Biochemist: The target is TusB, a sulfurtransferase complex subunit from Motiliproteus.

Target sequence: MVLHTVNSSPTQSRCLEDCLQLIRPPAVLLLIEDGVYGATTAHQALLDQLPDEISCTVLQPDVDARGLRPLLSERFDLVDDNGFVELTMKCDRVQSWY

Starting minibinder: SEEEKRELFYRLVLRLLRIFLDGLKRRDPRSAEIIERLISLARRLREERVSPEEAFEQIRRVARELPPEVRRKLERVMAKIMESVTGIRVEVN

Co-folded model of the target and the binder:
């Protein structure tokens, strides 16, 4: 199982779009830092490309620092800092998109 | 670029170290003090633009002072960060 992390917003780079083209089950998507903007409803069209089997997560401290809670897509589950560590441990490999 | 890789490595490592610090402050103050030293070390290494490979080695030396369970978890997560950012696979116990 591969953990994919994206740390830039869809307006800063193509990292999320590129990740979505290559991500395959079993995998988890985790958005961190400015990547959390990708979890908002403004970018739902990109998210519609994902297979239902992919777990979509977003790092809660980074969401809260940017005030994005009311804008989050229902596709994403919030993950706290402990959850970030646990996901990294659970997955066999991490692929960073930056 | 190599600068982008180095900066990403340090941002993720410092986030990891703060997560460990926050989780240990009350339950294991001795380990928390060691983590604070690791944060100070990582900041200095970042300012000096030390490579991720050398930084990981220096961090591992100080991390040997941690209890084995804490050390193993920290090193495993750091090794995954290193491979993710640099492509270099690092074995840990």
């Amino acid at each position: 199982m591969v953990l994919h992390t994206v740390n830039s917003s869809p307006t800063q780079s193509r990292c999320l779009e590129d990740c979505l083209q290559l991500i395959r089950p079993p995998a988890v998507l985790l958005l961190i830092e400015d990547g959390v903007y990708g979890a908002t409803t403004a970018h739902q069209a990109l998210l519609d490309q994902l297979p239902d089997e992919i777990s979509c997560t977003v790092l809660q401290p980074d969401v809260d620092a940017r005030g994005l809670r009311p804008l989050l897509s229902e596709r994403f589950d919030l993950v706290d800092d402990n959850g970030f560590v646990e996901l990294t441990m659970k997955c066999d490999r991490v692929q960073s998109w930056y | 670029s190599e600068e982008e890789k180095r900066e990403l490595f340090y941002r993720l490592v410092l986030r990891l170290l703060r997560i460990f610090l926050d989780g240990l402050k009350r339950r294991d103050p001795r380990s928390a003090e060691i983590i604070e030293r690791l944060i100070s070390l990582a900041r200095r290494l970042r300012e000096e633009r030390v490579s991720p490979e050398e930084a990981f080695e220096q961090i591992r030396r100080v991390a040997r002072e941690l209890p084995p369970e804490v050390r193993r978890k920290l090193e495993r997560v750091m090794a995954k960060i290193m491979e993710s950012v640099t492509g270099i696979r690092v074995e840990v116990n």

Structural biologist: All the structures and binding effects here are computed, and only experiments could confirm them.

Biochemist: What does L12K+R76F+K80F+E83Q do, in binder helices 1 and 4?

Structural biologist: Computed binding goes down, and the mutant has no reliable pose. In the starting design, our baseline, binder Lys80 hydrogen-bonds to the target backbone at Thr88, Met89 and Cys91, which a phenylalanine side chain cannot do. That may matter, but the other mutations also alter residues near the target, so the cause is unresolved.

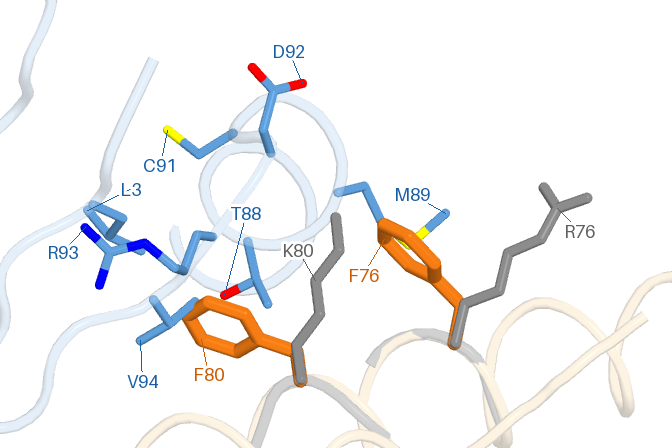
K80F and R76F overlaid on the baseline pose near target Thr88, Met89 and Cys91, with old side chains gray, new ones orange and target residues blue. Dashes in these pictures mark polar contacts in a single prediction; the discussion ignores those that don't recur across predictions.

Biochemist: And L16G+K73N, in the same two helices?

Structural biologist: It scores far below the baseline, without a dependable pose. Binder Lys73 normally forms a salt bridge with target Glu86 and rests on Met89, whereas asparagine is shorter and uncharged. Glycine could also loosen helix 1 where Leu16 grazes target Val85.

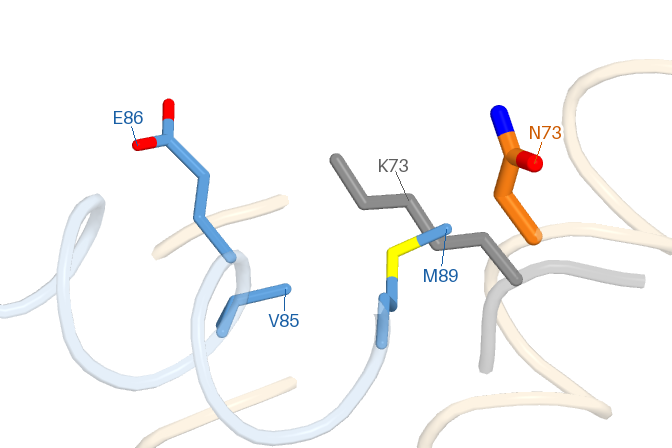
K73N beside target Val85, Glu86 and Met89.

Biochemist: What about S84D alone, in helix 4?

Structural biologist: Computed binding goes down sharply. Binder Ser84 lies against a target strand, touching Val94 and hydrogen-bonding to Ser96. Aspartate adds bulk and charge, which this version of the binder seems not to accommodate, though there is no trustworthy pose to show why.

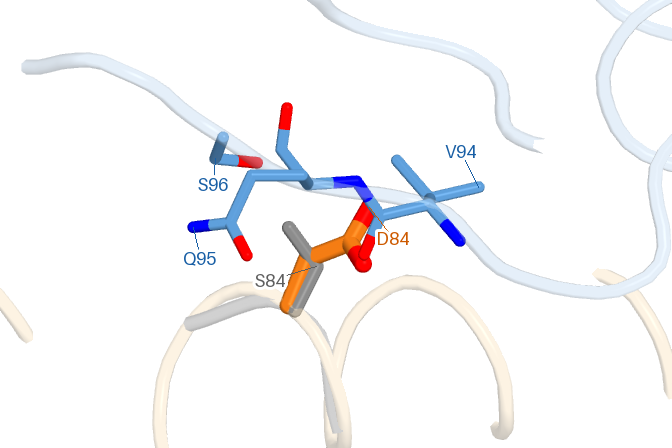
S84D overlaid on the baseline pose near target Val94, Gln95 and Ser96.

Biochemist: How does L12R+S84G fare?

Structural biologist: It also scores far below the baseline, with its placement uncertain. Arginine puts a long, charged side chain where binder Leu12 brushes the hydrophobic target Ile32, and glycine removes the hydroxyl available to target Ser96. Either could contribute.

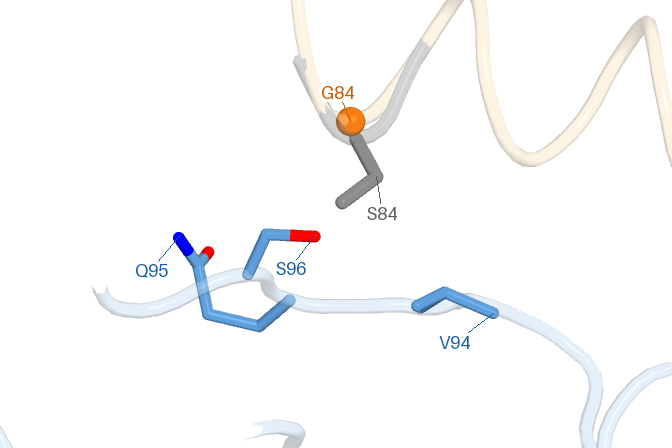
S84G overlaid on the baseline pose near target Val94, Gln95 and Ser96.

Biochemist: What happens with R76I+V77I, neighbors in helix 4?

Structural biologist: Computed binding goes down. Both isoleucines keep their predecessors' partners: target Met89 for position 76, and Thr88 and Met89 for position 77. Elsewhere, binder Arg15 loses contact with target Phe84. The extra hydrophobic character finds no new partner, but the contacts don't clearly explain the drop.

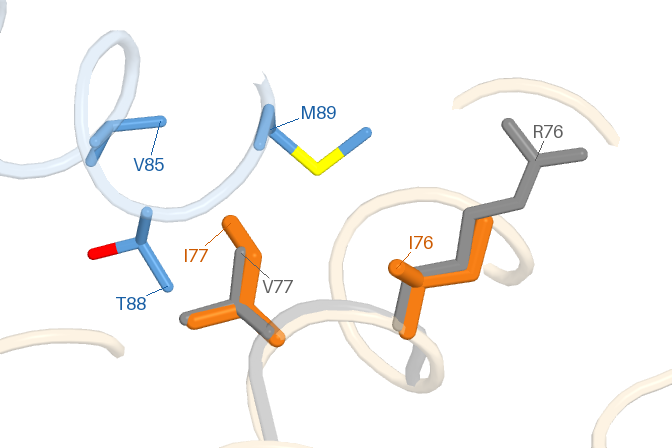
R76I and V77I beside target Val85, Thr88 and Met89.

Biochemist: And R49G, in a binder loop?

Structural biologist: It scores about level with the baseline. Neither arginine nor glycine makes lasting contact with the target, which probably explains the indifference. The starting design remains the baseline.

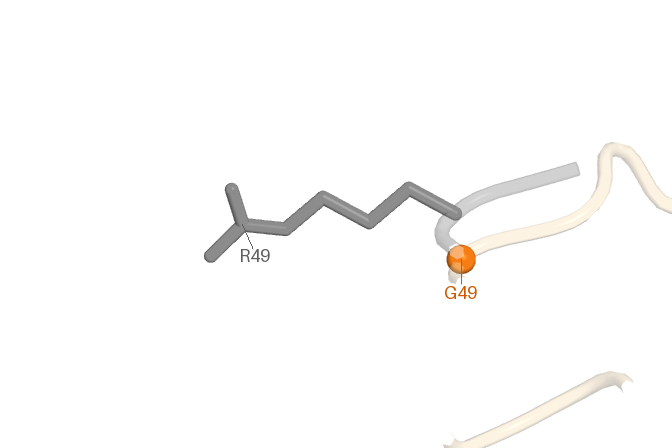
R49G, with no target residue near enough to be drawn.

Biochemist: What does L8H+R76S give, in helices 1 and 4?

Structural biologist: Computed binding goes up, and this becomes the baseline. Like the leucine, binder His8 sits against target Tyr98, but its polar ring adds a hydrogen bond to Ser96. Binder Ser76 gives up the arginine's contact with target Met89. Binder Arg15 also leaves target Leu59 and Phe84, and binder Val85 loses its backbone hydrogen bond to Tyr98. The new bond may outweigh these losses, though neither mutation is tested alone.

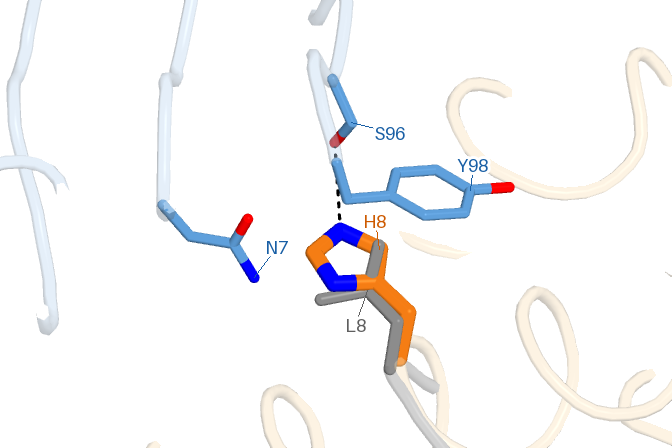
L8H beside target Asn7, Ser96 and Tyr98.

Biochemist: Both halves of E4D+R15K, in helix 1, conserve charge. How does it do?

Structural biologist: It scores below the baseline. Binder Asp4 only skims target Tyr98, as glutamate does, while Lys15 keeps the salt bridge to target Asp62 and adds contact with Phe84. Farther away, binder Ile19 shifts from target Val85 to Phe84, and Lys73 loses its bridge to target Glu86. Small changes may therefore disturb the wider fit.

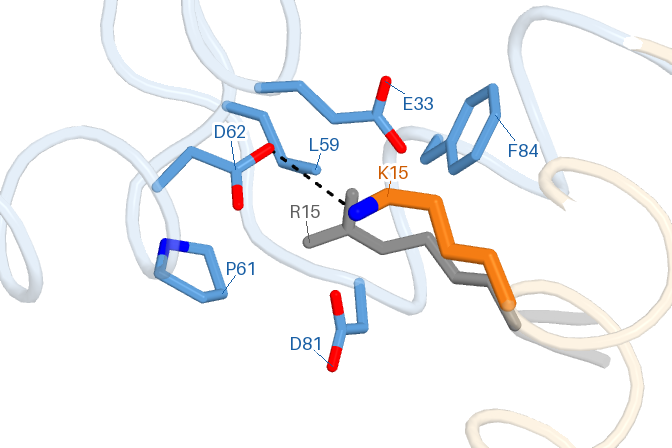
R15K near target Glu33, Leu59, Asp62 and Phe84.

Biochemist: What about reversing the charge with E4R?

Structural biologist: Computed binding goes up a great deal, making this the baseline. Where glutamate hardly reaches target Tyr98, binder Arg4 lies against it and hydrogen-bonds to its backbone. This single mutation owns the gain, plausibly because arginine combines a long packing surface with a positive group that donates hydrogen bonds.

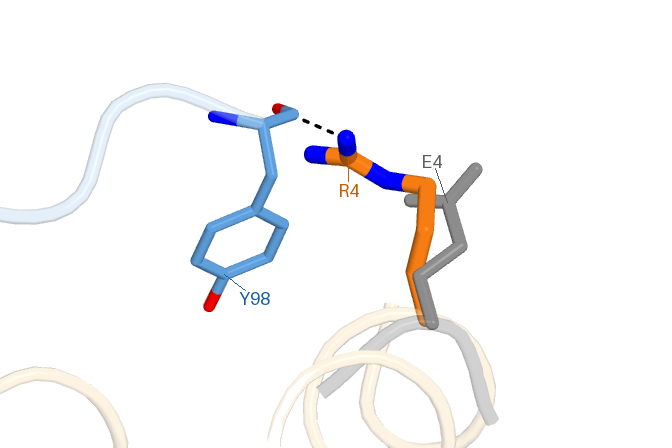
E4R beside target Tyr98.

Biochemist: And R4K+E83L?

Structural biologist: That mutant scores far below the baseline. Binder Lys4 keeps both kinds of contact with target Tyr98, while Leu83 loses glutamate's faint touch on target Arg93. Binder Ser84 gains hydrogen bonds to the target backbone, but His8 no longer packs against target Ser96, Phe20 leaves target Val85, and the bridge from Lys73 to target Glu86 breaks. The losses are scattered, so I can't assign them to either mutation.

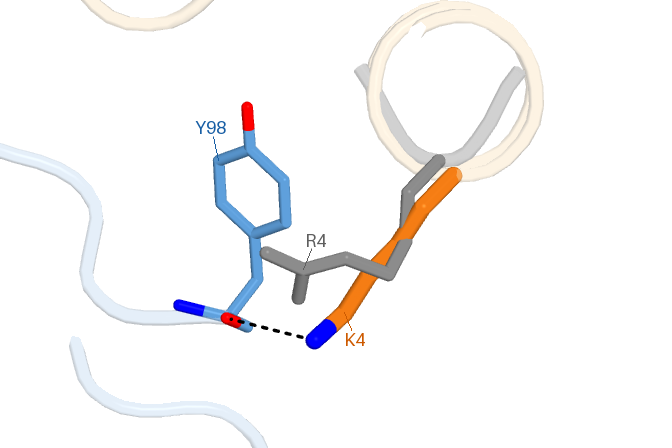
R4K beside target Tyr98.

Biochemist: How about the larger side chains of I19Y+V77M?

Structural biologist: Computed binding goes down steeply, and no convincing pose emerges. In the baseline, binder Ile19 meets target Asp81 and Val85, and binder Val77 meets Thr88 and Met89. Both face a target helix, where extra bulk might prevent close seating, although that is only an inference.

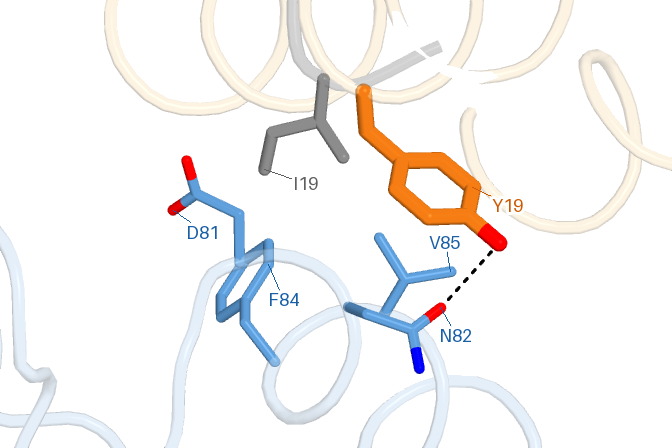
I19Y near target Asp81, Asn82, Phe84 and Val85.

Biochemist: What does R15Y+V85M do?

Structural biologist: It scores far below the baseline. Binder Tyr15 lies against target Leu59, Asp81 and Phe84 and hydrogen-bonds to Asp81, but forfeits the salt bridge to Asp62. Binder Met85 loses valine's slight contact with target Tyr98, while His8 and Phe20 disengage from target Ser96 and Val85. The new aromatic packing apparently cannot make up for all that.

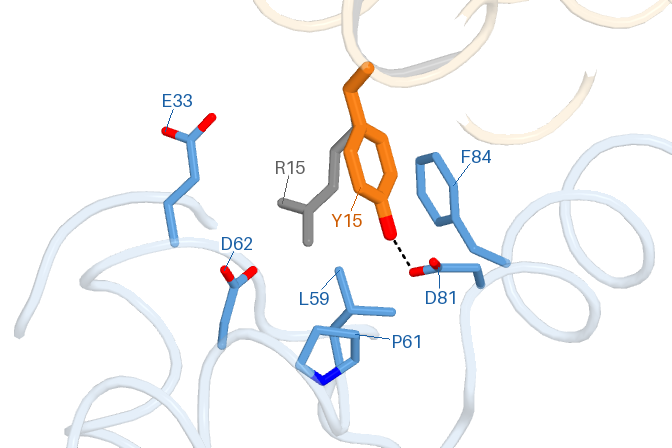
R15Y near target Leu59, Asp62, Asp81 and Phe84.

Biochemist: What about L16F+G23M+S31G+S84D, spread over helices 1, 2 and 4?

Structural biologist: Computed binding goes up, and all four mutations enter the baseline. Binder Phe16 covers target Phe84, Val85 and Thr88, a largely hydrophobic patch that leucine only grazes. Binder Asp84 lies along target Val94, Gln95 and Ser96, hydrogen-bonding to both the side chain and backbone of Ser96. Binder Met23 just reaches target Asn82, and Gly31 has no steady partner. Binder Lys5, Ile19 and Val77 each shed a contact.

Biochemist: Yet S84D alone lowers computed binding in the starting design.

Structural biologist: Yes, so its effect seems to depend on the surrounding sequence. Phe16 or the mutations already carried forward may seat the binder so that aspartate fits, but no mutation here can take sole credit.

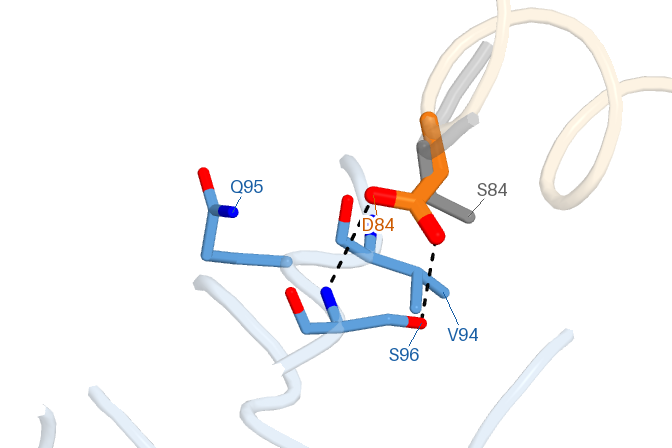
S84D beside target Val94, Gln95 and Ser96.

Biochemist: How does F20W+K80E compare?

Structural biologist: It scores far below the baseline and has no reliable pose. Tryptophan enlarges binder Phe20, which rests on target Val85. Glutamate puts a negative charge where binder Lys80 donates hydrogen bonds to target backbone oxygens and lies next to Asp92. Repulsion is plausible, but so is crowding by tryptophan.

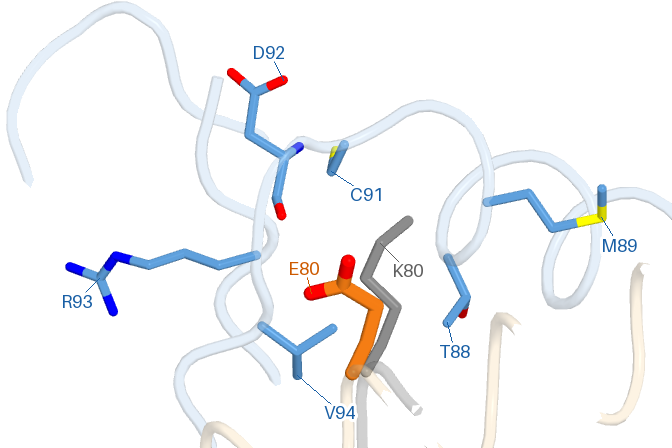
K80E overlaid on the baseline pose near target Thr88, Met89, Cys91 and Asp92.

Biochemist: And F16L+D84G?

Structural biologist: Computed binding goes down. Binder Leu16 only brushes target Phe84 and Val85, and Gly84 replaces aspartate's contacts with a backbone-to-backbone hydrogen bond to target Ser96. Binder His8 gains contacts with target Asn7, and Lys5 returns to target Tyr98, without rescuing the result. This suggests that at least one of Phe16 and Asp84 is useful in this setting.

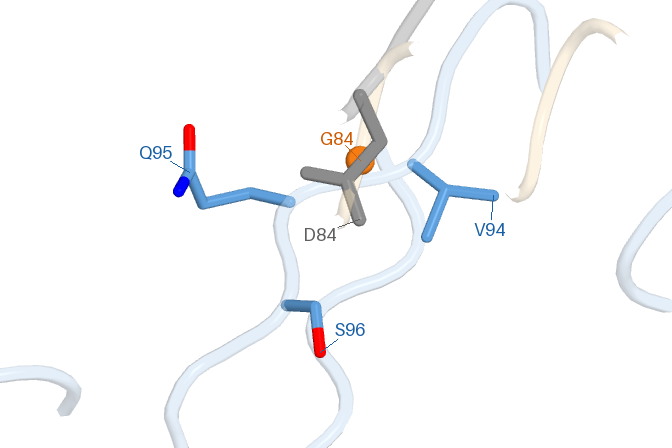
D84G beside target Val94, Gln95 and Ser96.

Biochemist: What happens with two aromatic replacements, R15Y+S76F?

Structural biologist: The mutant scores far below the baseline. Binder Ser76 touches target Met89 in this baseline, and phenylalanine finds no additional partner. Binder Tyr15 again trades the bridge to target Asp62 for packing on Leu59 and Phe84 and a hydrogen bond to Asp81. Binder Phe16 loses target Thr88, and Phe20 loses Val85. Both Tyr15 mutants fare badly, which points toward tyrosine without isolating it.

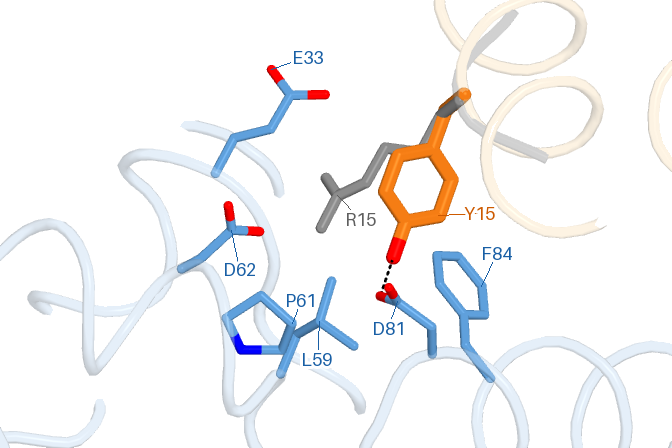
R15Y near target Leu59, Asp62, Asp81 and Phe84.

Biochemist: What about replacing four arginines, with R4Y+R11Q+R15N+R72Y?

Structural biologist: Computed binding goes down heavily, and the binder adopts a different pose. Binder Tyr4 loses target Tyr98, and Tyr72 loses a marginal contact with Met89. Binder Gln11 and Asn15 abandon the salt bridges to target Glu33 and Asp62, hydrogen-bonding instead to the backbone of Asp92 and Cys91. The arginines may collectively help orient the binder.

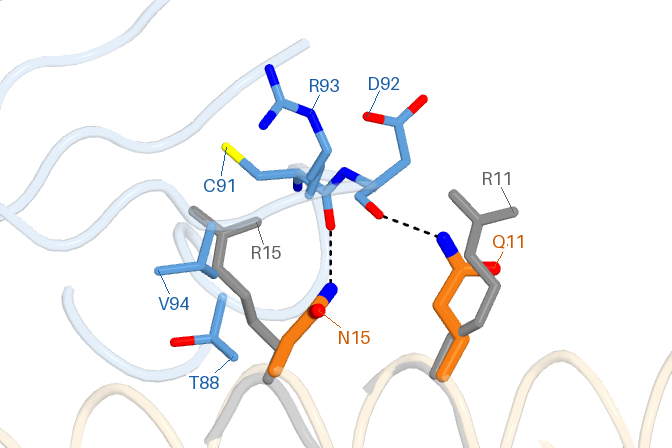
R15N and R11Q near target Cys91, Asp92 and Val94, with the old binder overlaid on the new pose.

Biochemist: And K80I by itself?

Structural biologist: It scores below the baseline. Binder Ile80 packs against target Thr88 and Val94, but cannot make lysine's hydrogen bonds to the backbone of Thr88, Met89 and Cys91. Those carbonyls lie where a target helix ends, a natural place for a positive group. This single mutation suggests that hydrophobic packing is a poor substitute there.

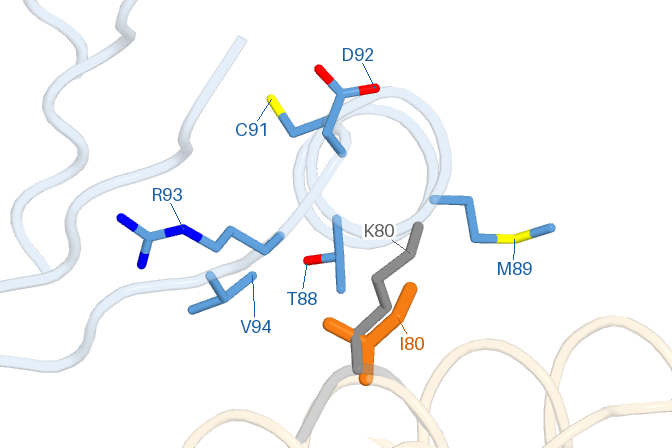
K80I near target Thr88, Met89, Cys91 and Val94.

Biochemist: What does F20Q do, in helix 1?

Structural biologist: Computed binding goes down. The polar glutamine loses phenylalanine's contact with target Val85. Binder Ile19 and Lys73 pick up contact with that valine, but Lys73 loses its bridge to target Glu86. The ring probably provides hydrophobic cover and helps keep its neighbors in place.

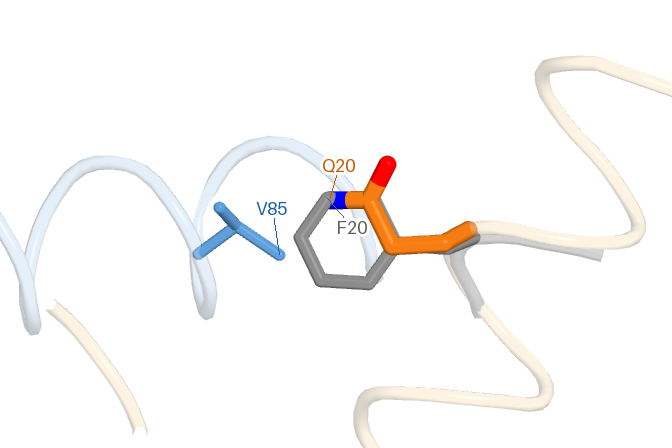
F20Q beside target Val85.

Biochemist: Which design comes out best overall?

Structural biologist: The one carrying E4R+L8H+L16F+G23M+S31G+R76S+S84D. It scores far above the starting design, with a confidently predicted interface.

Final sequence: SEERKREHFYRLVLRFLRIFLDMLKRRDPRGAEIIERLISLARRLREERVSPEEAFEQIRRVARELPPEVRRKLESVMAKIMEDVTGIRVEVN

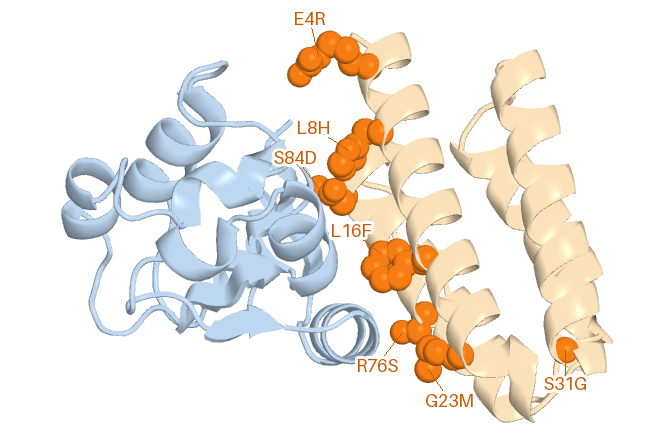
The whole final complex, with the target pale blue, the binder pale orange and side chains that differ from the start as orange spheres.

Biochemist: So what does this target want from a binder?

Structural biologist: The predictions favor a hydrophobic patch flanked by polar anchors on helices 1 and 4. Binder Phe16 and Phe20 cover the target surface formed by Phe84, Val85 and Thr88, with compact Ile19 and Val77 alongside. Binder Arg4 supplies reach and hydrogen bonding at target Tyr98, the clearest single gain, while His8 spans Tyr98 and Ser96. Positive side chains at binder positions 11, 15 and 73 pair with target Glu33, Asp62 and Glu86, and Lys80 serves the backbone oxygens of target Thr88, Met89 and Cys91. Binder Asp84 suits target Ser96, but only in the later sequence context.

The predictions argue against replacing Lys80 with a hydrophobic residue or Phe20 with a polar one. More tentatively, since these changes come in combinations, they disfavor removing the salt bridges, putting tyrosine at binder position 15, charging position 12, or adding bulk at positions 19 and 77.